# Antibody Fv design against a Brassica pectinesterase inhibitor domain-containing protein

The target is a pectinesterase inhibitor domain-containing protein from Brassica.

Target sequence: MALAISQAEKTAVFVDETAKKDPTLKASFTECHKAYLAVVADLKSANVKLKLSPDTAHYDVRASNDKIRRVAELVGTNSDTASTTLKEMTMQMEKLLDLAAGAADAVDDDDENIHRRV

Starting Fv, numbered sequentially along each chain (H: marks heavy, L: light; target residues have no prefix): VH: QVQLVQSGGEVKKPGASVKVSCKASGYTDDNDLISWVRQAPGQGLEWMGWILPSVEFTKYAQKVQGRVSMTIDTHTSTANMELRSLRSDDTAVYYCAKEPVISSGGTSSEYLDVWGQGTTVTVSS VL: DVVMTQSPLSLPVTLGQPASISCRSSQSLLDSNGNNYLSWFQQRPGQSPRRLIYKASNRDSGVPDRFSGSGSGTDFTLKISRVEAEDVGVYYCMQDRQLPYTFGGGTKVEIK

All structures and binding outcomes described here are computed predictions, not measurements.

## CDR-H2 and the target helices

The mutant combining H:L52I, L:S32N and L:D96E is disfavored by the calculation relative to the starting design, which remains the template. In CDR-H2, H:Leu52 packs against Phe14 and Met89, whereas isoleucine, branching nearer the backbone, meets Thr85 instead. H:Trp50 shifts from Thr85 and Glu88 to Thr84, and the H:Asp29 salt bridge to Lys21 disappears. Added contacts between L:Asn32 and Thr77 apparently do not compensate, and L:Glu96 remains peripheral.

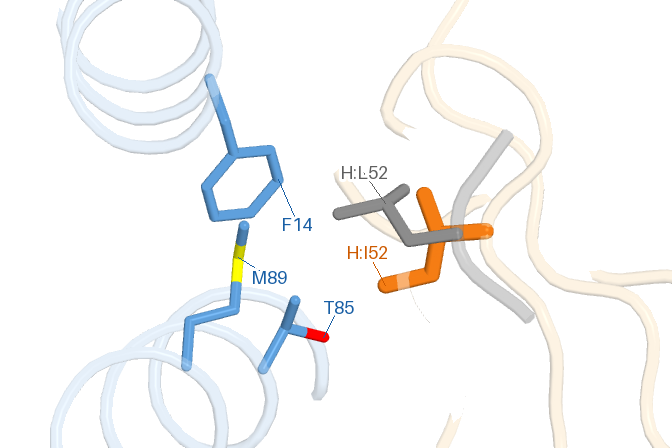
H:L52I with Phe14, Thr85 and Met89; close-ups show old side chains in gray, new ones in orange and target residues in blue. The close-ups each come from a single predicted structure, whose polar contacts are dashed; some don't hold up in repeat predictions, and the text doesn't count them.

Pairing H:L52I with H:L33E is strongly disfavored. No reliable pose emerges, so the new contacts are unknown. In CDR-H1, H:Leu33 rests against Thr81, and a partly buried carboxylate there could compound the disturbance at H:52.

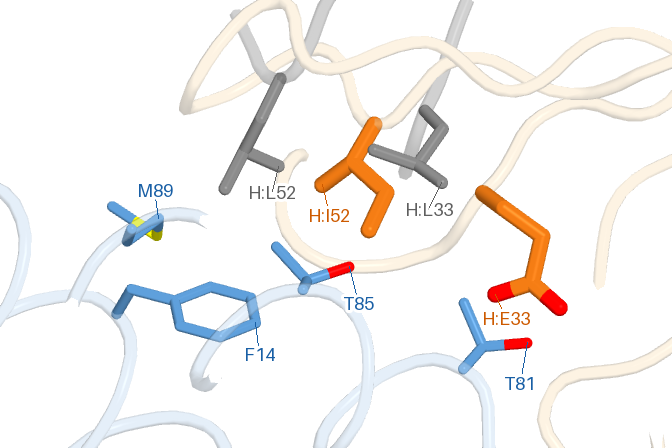
H:L52I and H:L33E with Phe14, Thr81, Thr85 and Met89.

## The CDR3 loops and their neighbors

The calculation favors H:P100Q with L:R97K, and this mutant becomes the template. Neither new side chain grips the target: H:Gln100 makes no steady contact, and L:Lys97 only grazes Ser79, to which the arginine hydrogen-bonds. The benefit may be indirect. Although H:Val101 leaves Thr81 and Ala82, H:Asp32 gains a salt bridge to Lys21 and H:Ser109 a hydrogen bond to Asp22.

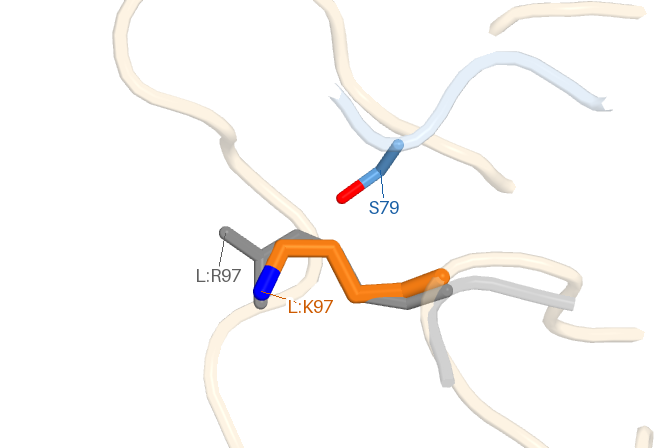
L:R97K beside Ser79.

Together, H:N31L, H:S109D and L:Y37L are strongly disfavored, and the complex cannot be modeled with confidence. Each removes a hydrogen-bonding side chain: H:Asn31 bonds to Glu17, H:Ser109 to Asp22, and L:Tyr37 to the backbone of Asp80. An aspartate at H:109 might also repel Asp22.

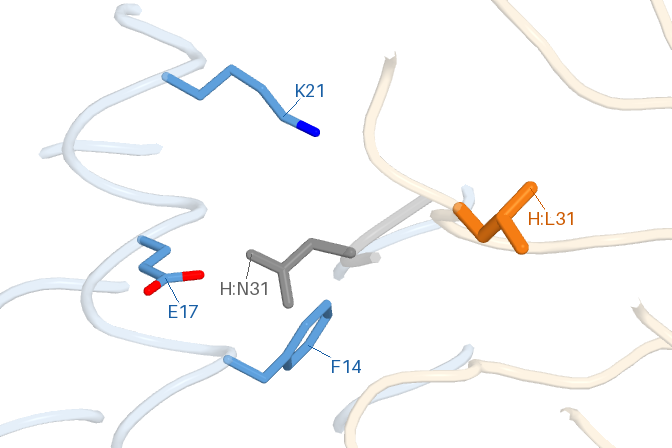
H:N31L overlaid on the template's pose, with Phe14, Glu17 and Lys21.

Combining the reversion H:Q100P with H:L112F leaves the calculation indifferent, and the template is kept. The proline brushes Thr81, while neither residue at H:112 steadily touches the target. H:Val101 again packs on Phe14, Thr81 and Ala82, but the H:Asp32 and H:Ser109 polar contacts vanish, as does H:Leu33 packing. This looks like an even trade between two arrangements of CDR-H3.

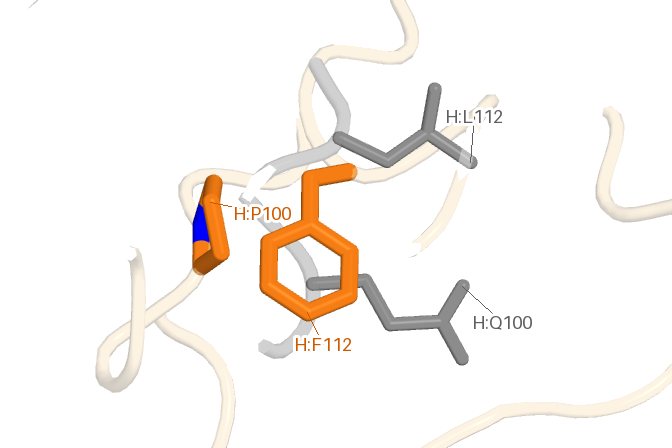
H:Q100P and H:L112F, with no target residue near enough to draw.

The mutant carrying H:S54Y, H:T107Q and L:Y37L is heavily disfavored and has no dependable pose. Both heavy-chain sites are marginal, H:Ser54 near Lys10 and Phe14, and H:Thr107 near Pro23 and Thr24, though larger side chains could crowd them. In CDR-L1, leucine can supply neither the tyrosine's broad ring against Ser79 and Asp80 nor its hydroxyl.

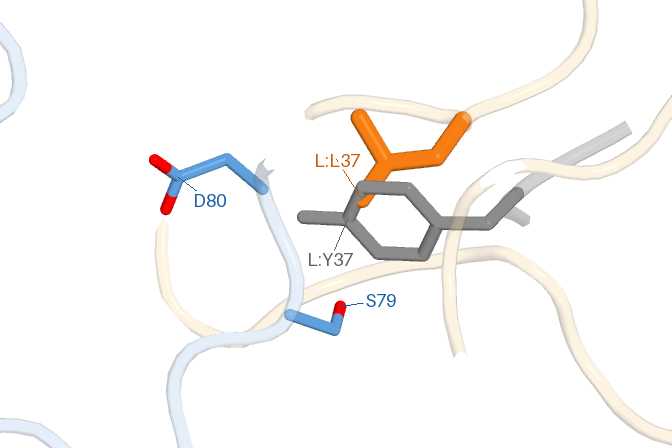
L:Y37L with Ser79 and Asp80.

H:D32E, H:L52M and H:V101L are chemically conservative, yet the calculation strongly disfavors them as a set. In this template, H:Asp32 and H:Val101 both contact Lys21, and H:Leu52 sits against Phe14 and Met89. Every replacement is longer and may overfill its space, but without a credible pose the cause stays open.

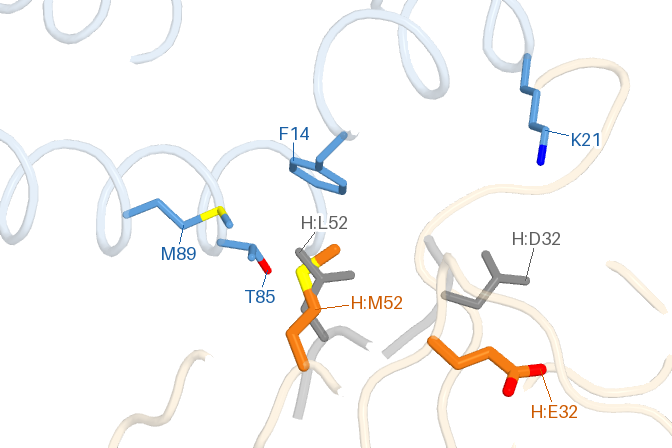
H:L52M and H:D32E with Phe14, Lys21, Thr85 and Met89.

## The flanks of the site

The double mutant H:N31L with L:Y37L is also strongly disfavored, so the earlier combination does not need H:S109D to fare badly. Here a shifted pose is available. H:Leu31 packs on Phe14 and Glu17 but cannot hydrogen-bond to the glutamate, and L:Leu37 scarcely reaches Ser79. H:Asp30 replaces H:Asp32 as a partner for Lys21. Losing polar anchors on both flanks plausibly loosens the fit, though their separate costs are unknown.

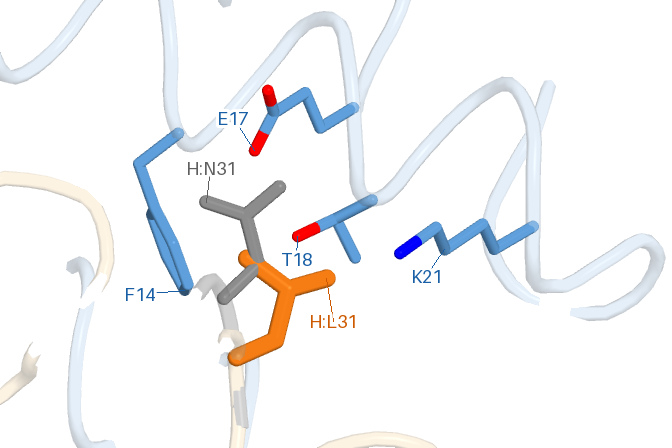
H:N31L with Phe14, Glu17, Thr18 and Lys21.

H:S108T with L:L99F is disfavored by the calculation. In CDR-L3, phenylalanine covers Thr84 and Glu88 just as leucine does, while H:Thr108 loses the serine's faint touch on Pro23. The pose moves, breaking the H:Asp32 salt bridge, the H:Ser109 hydrogen bond and H:Trp50 packing on Thr84. The bulkier ring may push the Fv aside without finding new partners.

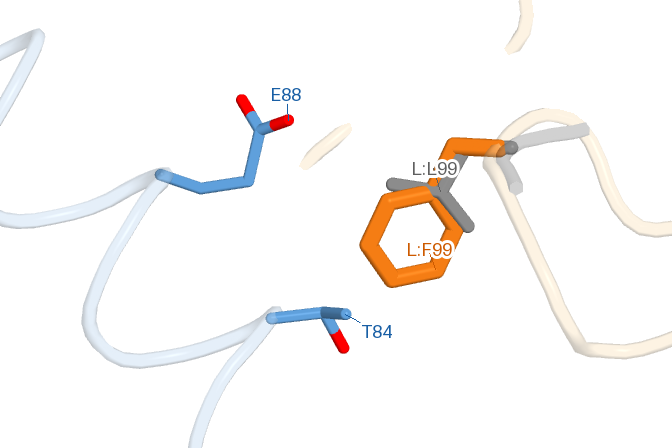
L:L99F against Thr84 and Glu88.

The calculation strongly disfavors H:S54D, L:Y37Q and L:D96R together, and settles on no convincing pose. Glutamine can hydrogen-bond but lacks the ring that L:Tyr37 lays over Ser79 and Asp80. The other substitutions alter charge at lightly touching positions, H:54 near Lys10 and L:96 near Ser79 and Thr81, and may also contribute.

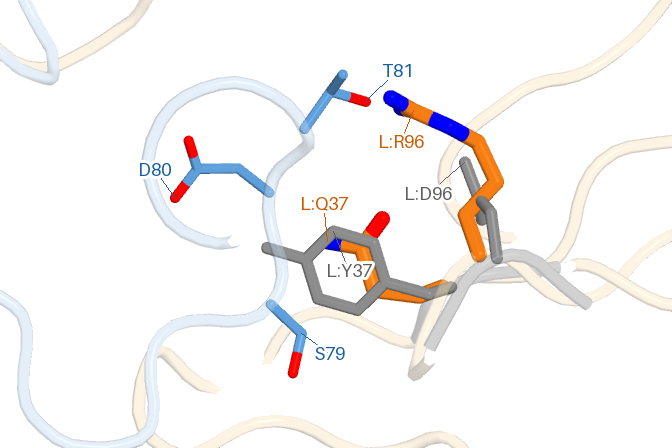
L:Y37Q and L:D96R overlaid on the template's pose, with Ser79, Asp80 and Thr81.

## CDR-H3 and the surrounding loops

The combination of H:E99Q, H:Q100P and H:L112F is favored by the calculation and becomes the template. Since the latter pair alone makes no difference, H:E99Q accounts for the gain in this background. H:Glu99 barely reaches Thr81 and the glutamine has no steady contact, so the benefit may come from removing a charge at the interface. H:Val101 packs on Phe14 and Thr81 and forms a backbone hydrogen bond with Ala82, while the H:Asp32 salt bridge is lost.

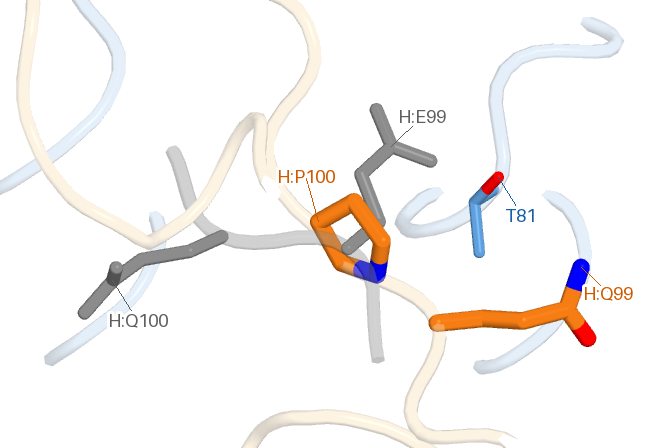
H:E99Q and H:Q100P near Thr81.

H:S104E, L:D31S and L:S32N give a disfavored mutant. L:Asn32 preserves the serine's hydrogen bond to Thr77, but L:Ser31 no longer brushes Asn78, and neighboring L:Asn33 loses its hydrogen bond to that residue. H:Glu104 lies by Thr24 rather than Asp22, and H:Val101 comes off Thr81. Small displacements at both edges may add up.

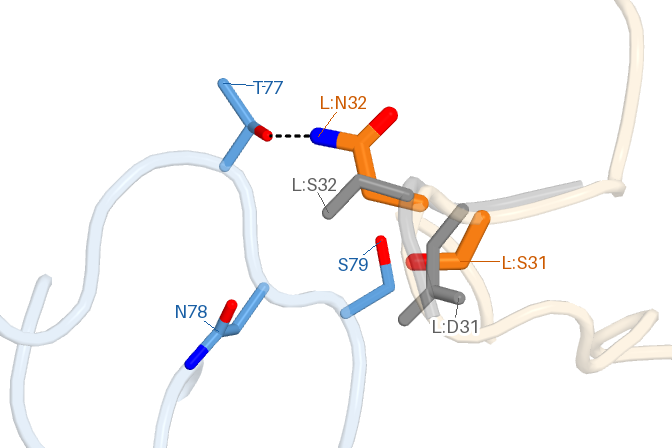
L:D31S and L:S32N with Thr77, Asn78 and Ser79.

Enlarging side chains through H:V55L, H:I102F and H:S104R is likewise disfavored. H:Leu55 keeps the valine's partners, Lys10 and Met89. H:Phe102 stays on Asp22 but exchanges Thr18 for Lys21, and H:Arg104 finds no stable partner. The extra bulk may unseat nearby residues, since H:Leu52 leaves Met89, H:Asn31 leaves Phe14, and H:Asp29 loses its salt bridge.

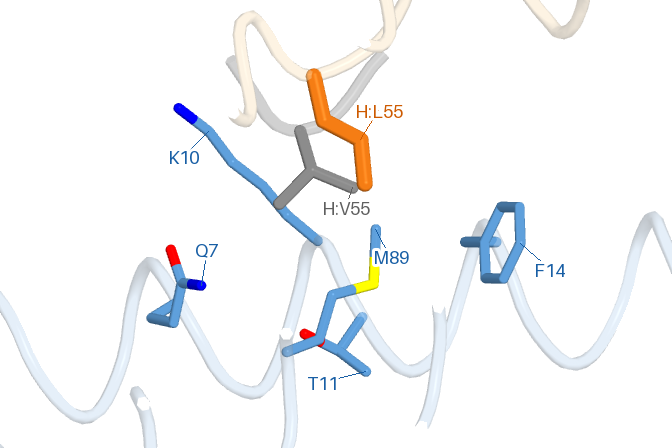
H:V55L with Gln7, Lys10, Thr11, Phe14 and Met89.

With H:V55Q, L:Y37R and L:L99G, the mutant is strongly disfavored and its placement is uncertain. Glutamine brings a polar group to a site that packs on Met89, glycine removes the side chain covering Thr84 and Glu88, and arginine replaces the ring on Ser79 and Asp80. Their combined loss of packing is a plausible cause.

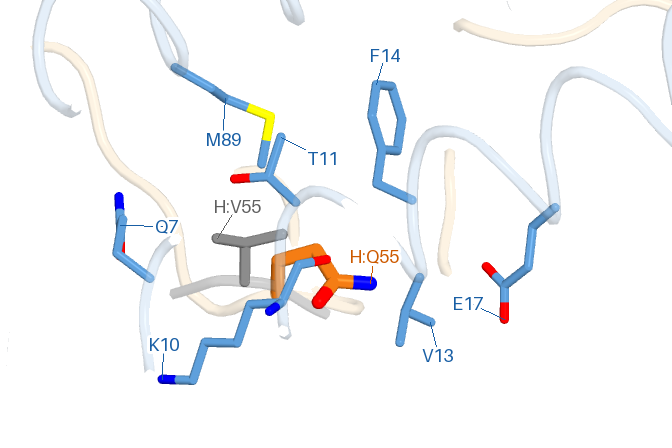
H:V55Q with Gln7, Lys10, Thr11, Val13, Phe14, Glu17 and Met89.

The calculation favors H:S108T, H:E110G and H:Y111G, which are carried into a new template. None of these CDR-H3 positions steadily contacts the target before or after, and the only gain is H:Gln99 packing on Thr81. The glycines may let the loop settle more easily, but the contacts do little to explain the result.

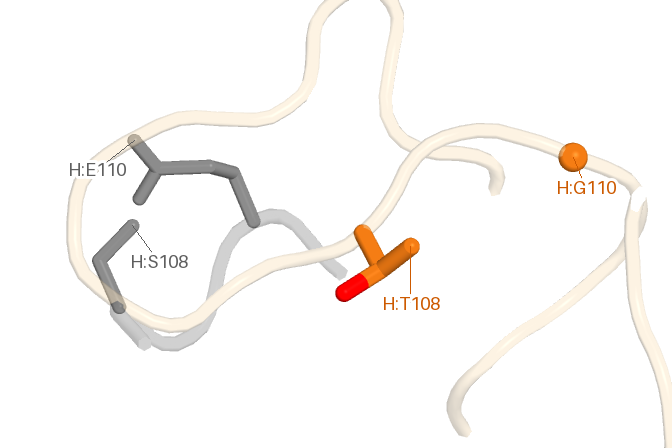
H:S108T and H:E110G, with the previous Fv overlaid on the new pose and no target residue near enough to draw.

## Around Thr81

H:V101I, H:S109G and L:Y37R are neither favored nor disfavored, so the template stands. Isoleucine retains Phe14, Thr81 and Ala82 and also reaches Thr85, while H:Gly109 gives up a slight contact with Thr81. L:Arg37 abandons Ser79 and Asp80 but hydrogen-bonds to Thr81, as L:Asp31 and L:Ser32 take over contact with Ser79. H:Ser104 also bonds to Asp22, though H:Gln99 leaves Thr81. The tyrosine is thus replaceable in this setting, perhaps because other contacts compensate.

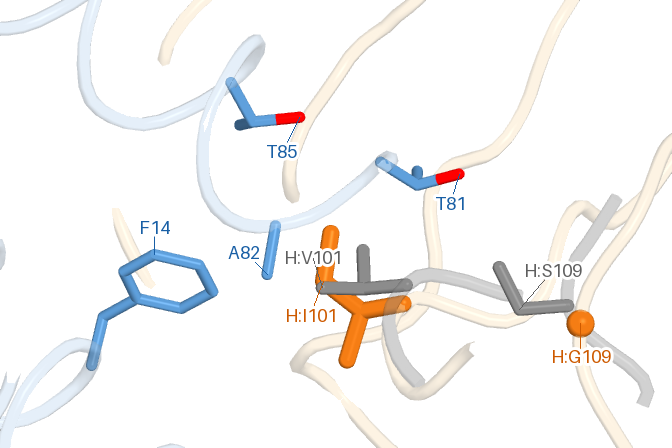
H:V101I and H:S109G with Phe14, Thr81, Ala82 and Thr85.

The mutant bearing H:L33Y, H:G111D and L:Y37E is strongly disfavored by the calculation. H:Tyr33 packs on and hydrogen-bonds to Thr85, which the leucine only grazes, but H:Trp50 loses that same threonine. H:Asp29 and H:Asn31 also part from Lys21 and Phe14, respectively. L:Glu37 barely meets Ser79, and H:Asp111 barely meets Thr81. Both add negative charge near Asp80, which may contribute.

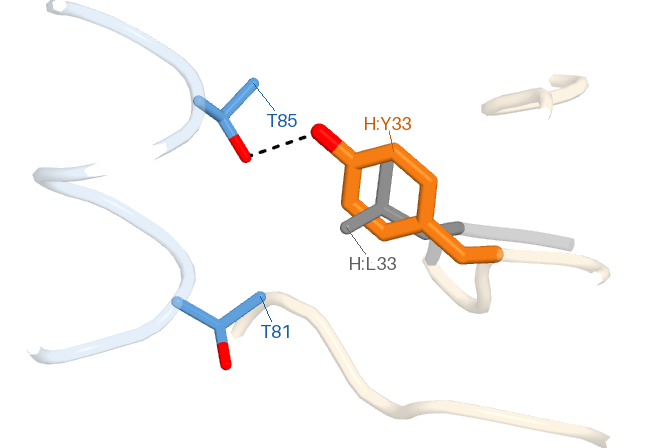
H:L33Y with Thr81 and Thr85.

## What the target asks of a binder

The best design carries H:E99Q, H:S108T, H:E110G, H:Y111G, H:L112F and L:R97K, with H:Pro100 restored. It is strongly favored over the starting Fv, and its interface is predicted with confidence.

Final sequence: VH: QVQLVQSGGEVKKPGASVKVSCKASGYTDDNDLISWVRQAPGQGLEWMGWILPSVEFTKYAQKVQGRVSMTIDTHTSTANMELRSLRSDDTAVYYCAKQPVISSGGTTSGGFDVWGQGTTVTVSS VL: DVVMTQSPLSLPVTLGQPASISCRSSQSLLDSNGNNYLSWFQQRPGQSPRRLIYKASNRDSGVPDRFSGSGSGTDFTLKISRVEAEDVGVYYCMQDKQLPYTFGGGTKVEIK

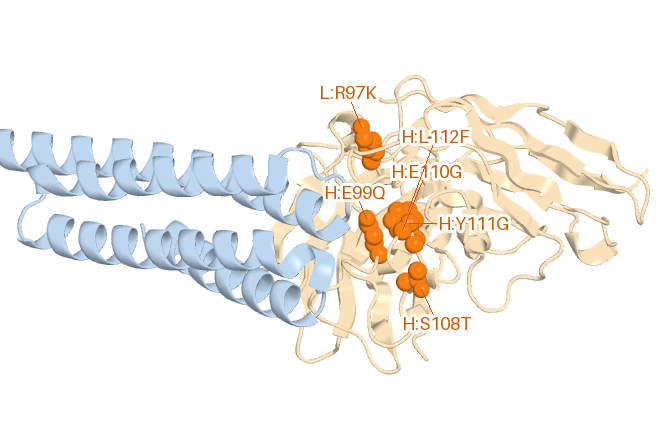
The whole final complex, with the target in pale blue, the Fv in pale orange and side chains that differ from the start as orange spheres.

The predictions favor closely fitted aliphatic side chains on the target's helices: H:Leu52 against Phe14 and Met89, H:Val55 against Lys10 and Met89, valine or perhaps isoleucine at H:101 against Phe14, Thr81 and Ala82, and L:Leu99 against Thr84 and Glu88. H:Ile102 covers Lys21 and Asp22. The aromatic H:Trp50 and H:Phe57, never substituted, pack on Thr85 and on Glu88, Met89 and Gln92, respectively.

Complementary polar groups border this surface: H:Asp29 for Lys21, H:Lys59 for Glu88 and H:Asn31 for Glu17. The loop at Ser79 and Asp80 is best served in the models by the ring and hydroxyl of L:Tyr37, with arginine tolerated in one setting. Near Thr81, the predictions prefer neutral glutamine to glutamate at H:99, and the favored CDR-H3 has glycines at H:110 and H:111.

The calculations argue against reshaping H:Leu52, adding bulk at H:55, H:102 or L:99, removing the hydrogen bonds of H:Asn31 and L:Tyr37 together, and placing acidic groups near Asp80 and Thr81. Because the substitutions come in groups, these cautions apply more firmly to the combinations than to any single residue.